Mutating a minibinder against a MarR family regulator

The surface this binder covers on its target, a bacterial MarR family transcriptional regulator, consists of an exposed strand ending in an arginine-rich stretch and a neighbouring patch of hydrophobic and charged side chains. The 67-residue minibinder pairs its fourth strand with the target's strand and lays its helix across the patch.

Target sequence: MDLADRARGFLILHESADFCDDCLGKALGITAEQARTIVEGLAKSPAILRDRWTCKSCRQHTMVTRAVPNATFALGRRSRNRLGRTA

Starting binder: SIHMEIDGWPVTIEVEDITENGIPKVVVEATMYDPKTEDELYMTVKMLKKYYSMELVIRLVRKIINQ

The two are predicted to dock like this:
Amino acid sequence: MDLADRARGFLILHESADFCDDCLGKALGITAEQARTIVEGLAKSPAILRDRWTCKSCRQHTMVTRAVPNATFALGRRSRNRLGRTA
Amino acid sequence: SIHMEIDGWPVTIEVEDITENGIPKVVVEATMYDPKTEDELYMTVKMLKKYYSMELVIRLVRKIINQ
Repeated sequence: MDLADRARGFLILHESADFCDDCLGKALGITAEQARTIVEGLAKSPAILRDRWTCKSCRQHTMVTRAVPNATFALGRRSRNRLGRTA
Repeated sequence: SIHMEIDGWPVTIEVEDITENGIPKVVVEATMYDPKTEDELYMTVKMLKKYYSMELVIRLVRKIINQ
């Protein structure tokens, strides 16, 4: 099982919790740099949220990652080609 | 509807409680108006009600706006 799968599994298991790269790395037995590389890839999915927030484990306000488990997403864009609509 | 501004973008958020197979869920619809291009971006997300918070919604919206 590769590290990305282990990281995703950890985040899903700890749903609703944000982890910084250092704390995630410690949980997975890898460096913070390895964790960062993995979660930057995972965050391409809408089901993984990566932003500046408070880490559950160390409580520092820094870049963190969490899963948004059991969520279904639809994303889209509409070009403005008419005047703004009221209501 | 909840109207706010996130990172300079007008945003409208609607939240609907639903039940699927006896499980409480929410459907969140966010419309984000790009002040530069005047395009609308939208997100619809359905999630377990126990994981829903407006904080999470705002963070998801900010992710979309700042991609």

All structures and binding effects here are computed, not measured. Each variant mutates the running best, initially the starting binder, and is compared with it.

How do L41->F and Y51->N change affinity for the target?

Prediction: They probably raise it. Strand residue 41 still rests against target R77. In the binder's loop, N51 trades tyrosine's contacts with target E15 and P69 for a hydrogen bond to S16, while binder K50 gains a salt bridge to E15. Neither mutation can be credited alone, and both are carried forward.

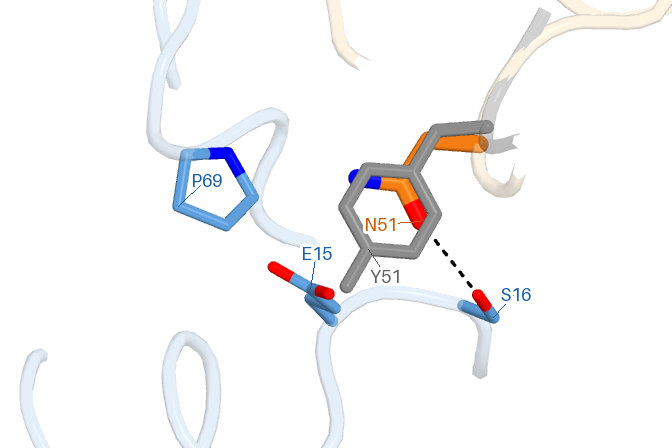
Y51->N near target E15, S16 and P69, with the old side chain gray, the new one orange and target residues blue. The close-ups each come from a single predicted structure, whose polar contacts are dashed; only those that persist from model to model count as bonds in the text.

Is L60->A likely to make the binder stickier toward the target?

Prediction: No, likely far less sticky. This helix leucine lies against target F73, whereas alanine only grazes target L49, and the binder's loop loses its links to E15 and S16. Alanine seems too small for this hydrophobic space, so leucine stays.

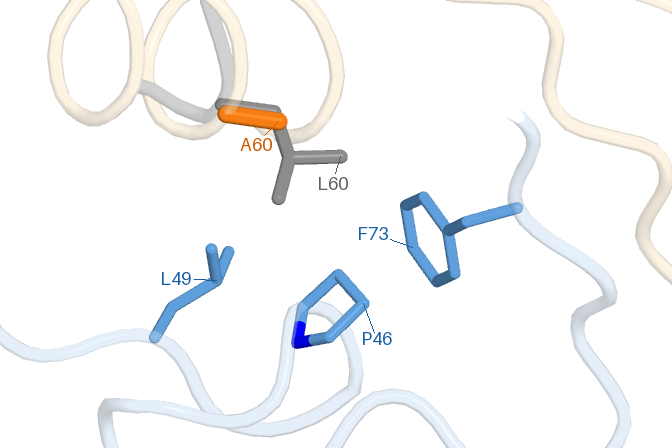
L60->A near target P46, L49 and F73.

After F41->P and L60->V, how well does this binder bind?

Prediction: Probably much less well than before. V60 still reaches target F73, but P41 loses target R77, and binder E40 loses its backbone hydrogen bond to R78. Proline plausibly distorts the strand pairing, though the smaller valine may also cost something. Both are dropped.

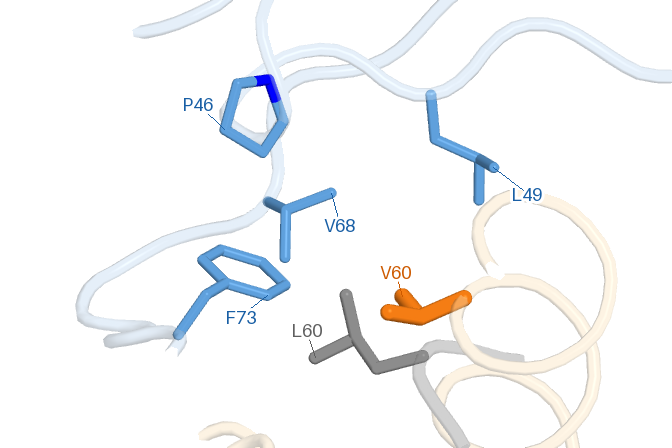
L60->V near target L49, V68 and F73.

How does R59->Y change affinity for the target?

Prediction: It probably lowers it sharply. From the helix, arginine forms salt bridges with target D18 and D51 and leans on L49 and W53. With tyrosine, the binder has no reliable modelled position, perhaps because a neutral ring cannot replace those charge pairs. Arginine stays.

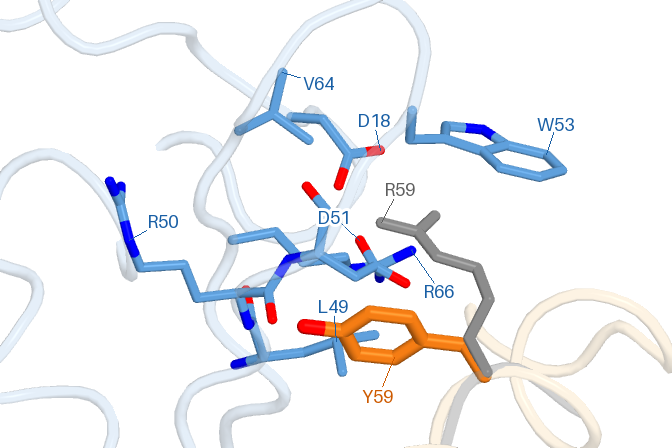
R59->Y overlaid on the earlier design's pose, near target D18, L49, D51 and W53.

Is V45->I likely to make the binder stickier?

Prediction: No, likely less sticky. This strand residue keeps its contact with target F73 and adds A71, so the contacts do not explain the loss. Valine stays.

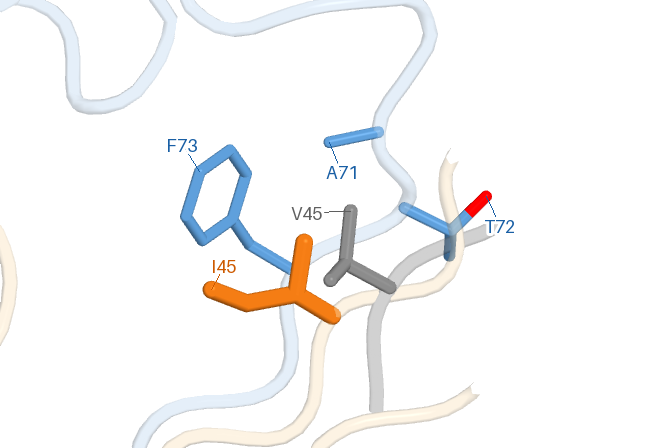
V45->I near target A71, T72 and F73.

After E55->D, how well does this binder bind?

Prediction: Probably about as well as before. The shorter acid on the helix still touches target W53 but loses its hydrogen bond to it, suggesting that bond matters little. The running best keeps glutamate.

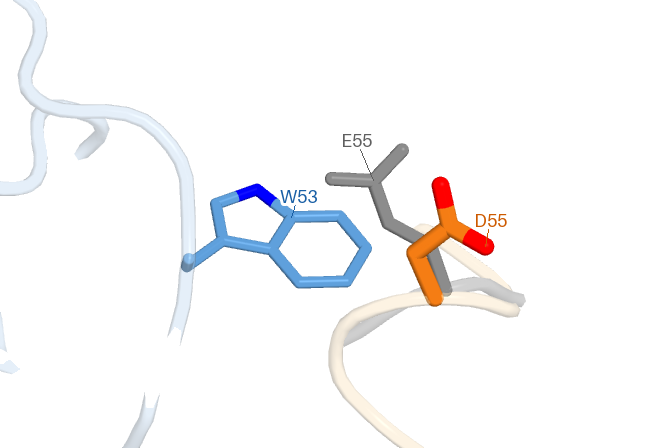
E55->D beside target W53.

How does I64->Q change affinity for the target?

Prediction: It probably raises it. Near the helix's end, isoleucine only brushes target L75, while glutamine settles against it, perhaps through its longer reach. Elsewhere, binder E40 gains a salt bridge to target R80, and binder N51 loses its bond to S16. Q64 joins the running best.

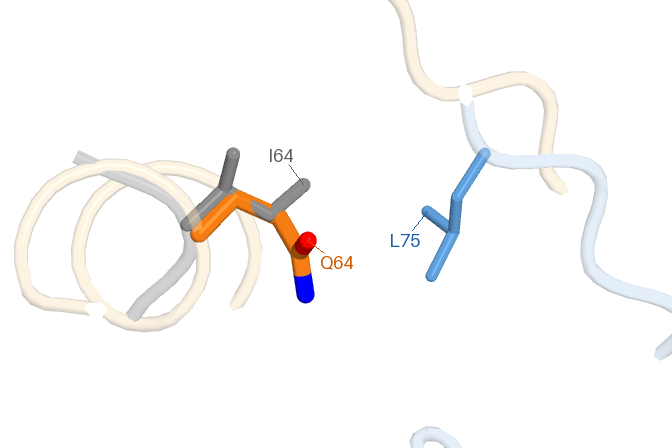
I64->Q beside target L75.

Are Y42->R and E55->K likely to make the binder stickier?

Prediction: No, likely less sticky. K55 still touches target W53, but R42 gives up tyrosine's packing against target R78 and its backbone hydrogen bond to G76. Binder T44 also loses its backbone bond to A74. Looser strand pairing or added positive charge near the target's arginines could be responsible. Neither mutation is kept.

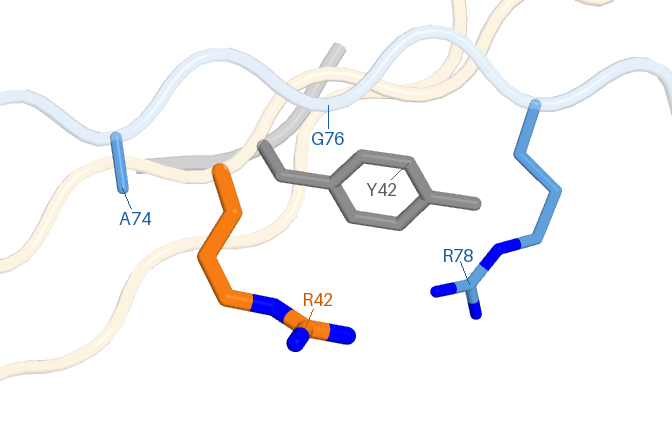
Y42->R near target A74, G76 and R78.

After F41->I, how well does this binder bind?

Prediction: Probably better than before. Either side chain lies against target R77, but binder D39 now bonds to the backbone of target R80, and binder E40 moves its salt bridge from R80 to R78. Beta-branched isoleucine favors strands and may steady this one. It is carried forward.

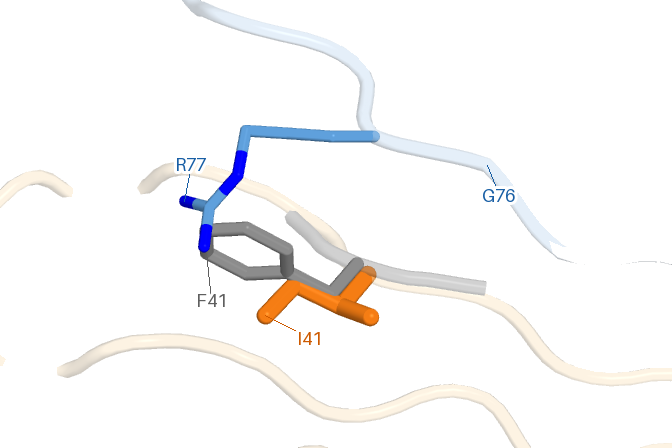
F41->I near target G76 and R77.

How do E55->D and R59->K change affinity for the target?

Prediction: They probably lower it greatly. K59 keeps the salt bridge to target D51 but loses D18, L49 and W53, and binder D55 also slips off W53. Since E55->D alone makes little difference in an earlier variant, losing arginine's broad charged tip is the likelier cause. Both are dropped.

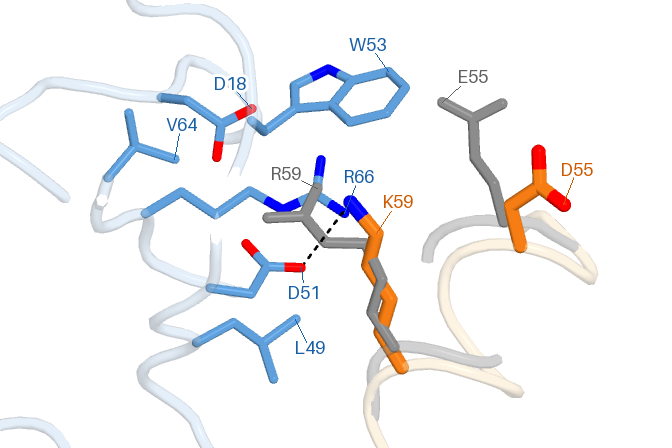
R59->K and E55->D near target D18, L49, D51 and W53.

Are W9->Y and T44->K likely to make the binder stickier?

Prediction: Yes, likely stickier. Position 9, on the binder's second strand, has no lasting target contact with either side chain, and position 44 keeps its backbone hydrogen bond to target A74. No new contact accounts for the gain, and neither mutation is tested alone. Both enter the running best.

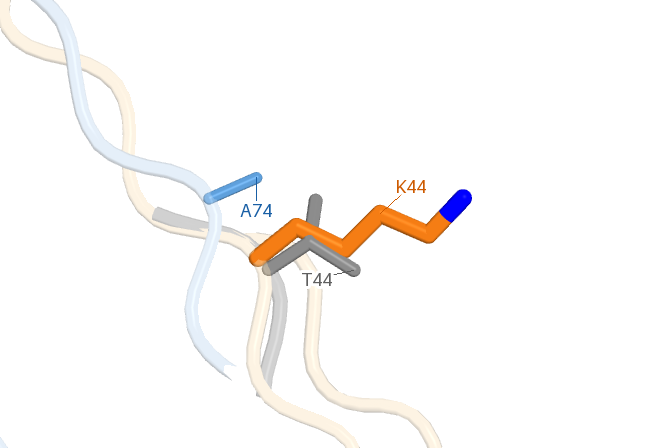
T44->K beside target A74.

After R59->E and L60->M, how well does this binder bind?

Prediction: Probably far less well than before. No dependable bound arrangement emerges. Glutamate would be expected to repel target D18 and D51, arginine's former partners, while the effect of replacing the leucine against target F73 cannot be separated out. Neither is kept.

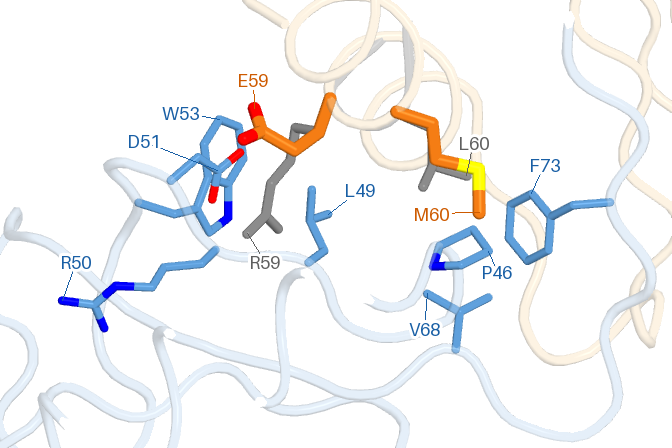
R59->E and L60->M overlaid on the earlier design's pose, near target L49, D51, W53 and F73.

How does K50->Y change affinity for the target?

Prediction: It probably leaves it about unchanged. The loop's salt bridge to target E15 gives way to a glancing touch, which suggests this charge pair is dispensable. The running best keeps lysine.

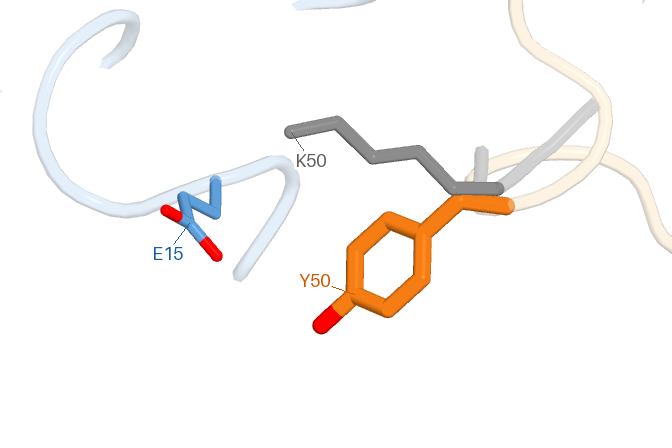
K50->Y beside target E15.

Is L56->S likely to make the binder stickier?

Prediction: No, likely much less sticky. The helix leucine nestles against target R66 and V68, whereas serine offers only a hydrogen bond to R66. That bond apparently cannot repay the lost nonpolar packing, so leucine stays.

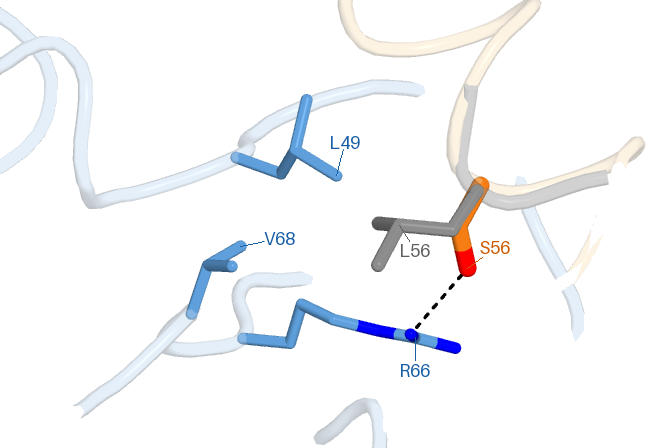
L56->S near target L49, R66 and V68.

After Y42->H and R59->F, how well does this binder bind?

Prediction: Probably much less well than before. The binder cannot be placed with confidence, so the fate of residue 42's backbone bond to target G76 is unclear. Phenylalanine cannot form salt bridges with target D18 and D51, echoing R59->Y, though histidine may contribute too. Both are dropped.

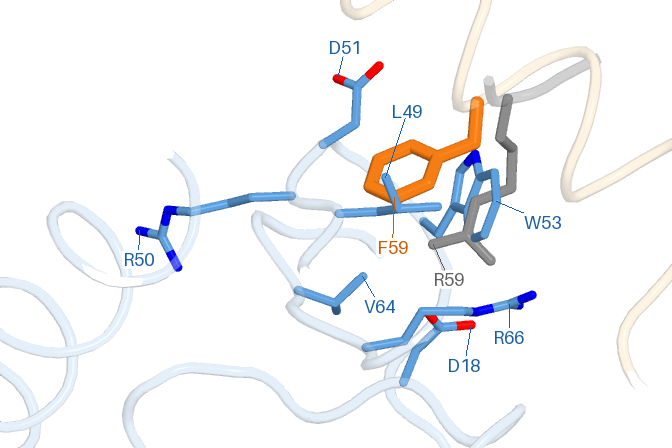
R59->F near target D18, L49, D51 and W53.

How does D39->F change affinity for the target?

Prediction: It probably lowers it. On the binder's strand, phenylalanine still touches target R77, R78 and S79 but forfeits aspartate's salt bridge to R77 and hydrogen bond to S79. This basic stretch seems to prefer an acidic partner here, and aspartate stays.

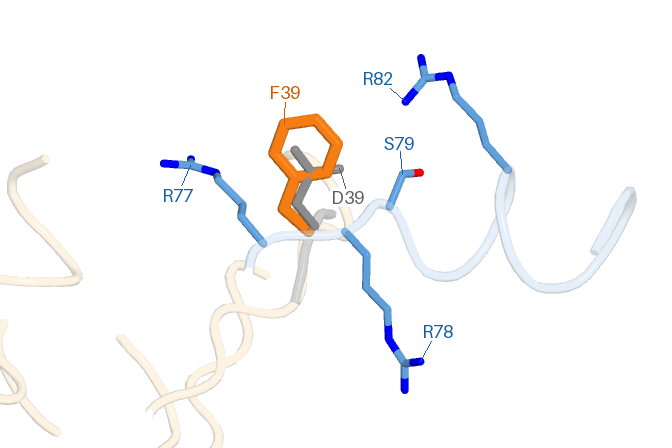
D39->F near target R77, R78 and S79.

Is E40->Q likely to make the binder stickier?

Prediction: No, likely about unchanged. Glutamine loses the salt bridges to target R78 and R80 but keeps the backbone hydrogen bond to R78, so charge appears optional at this strand position. Glutamate stays.

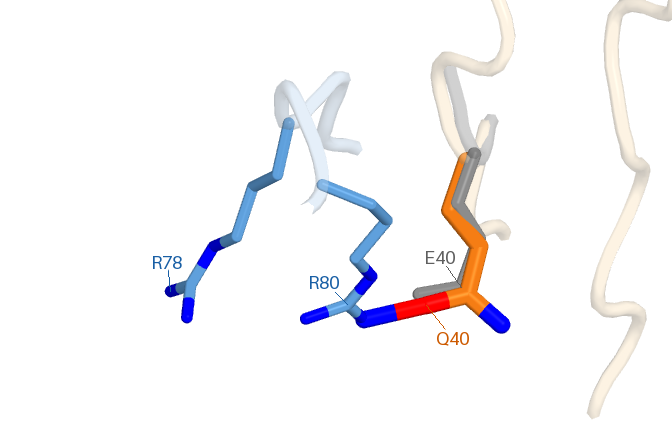
E40->Q near target R78 and R80.

The best design overall carries W9->Y, L41->I, T44->K, Y51->N and I64->Q. It is predicted to bind far better than the starting binder, and its interface is modelled with confidence.

Final binder: SIHMEIDGYPVTIEVEDITENGIPKVVVEATMYDPKTEDEIYMKVKMLKKNYSMELVIRLVRKQINQ

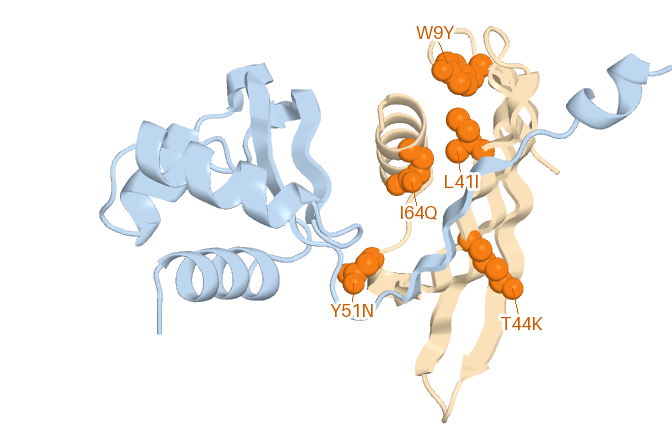
The final complex, with the target pale blue, the binder pale orange and side chains that differ from the start as orange spheres.

The predictions favor a binder whose strand pairs, through the backbones of residues 40, 42, 44 and 46, with target R78, G76, A74 and T72. Along it, they favor aspartate at 39 facing target R77, isoleucine over phenylalanine at 41, and valine over isoleucine at 45.

On the helix, they favor arginine at 59, spanning target D18 and D51, as every variant replacing it fares far worse. Leucines at 56 and 60 supply hydrophobic packing against target V68 and F73, and glutamine at 64 reaches target L75. Binder K63 bonds to the target's backbone but is never varied. The charges at binder positions 40 and 50, and the length of the acid at 55, appear to matter little.

The predictions argue against replacing binder R59, even with lysine, shrinking those helix leucines, or swapping the acid at 39 for an aromatic ring. Variants that break the strand's backbone bonds are also disfavored, although proline at 41 and arginine at 42 are each seen only alongside another mutation.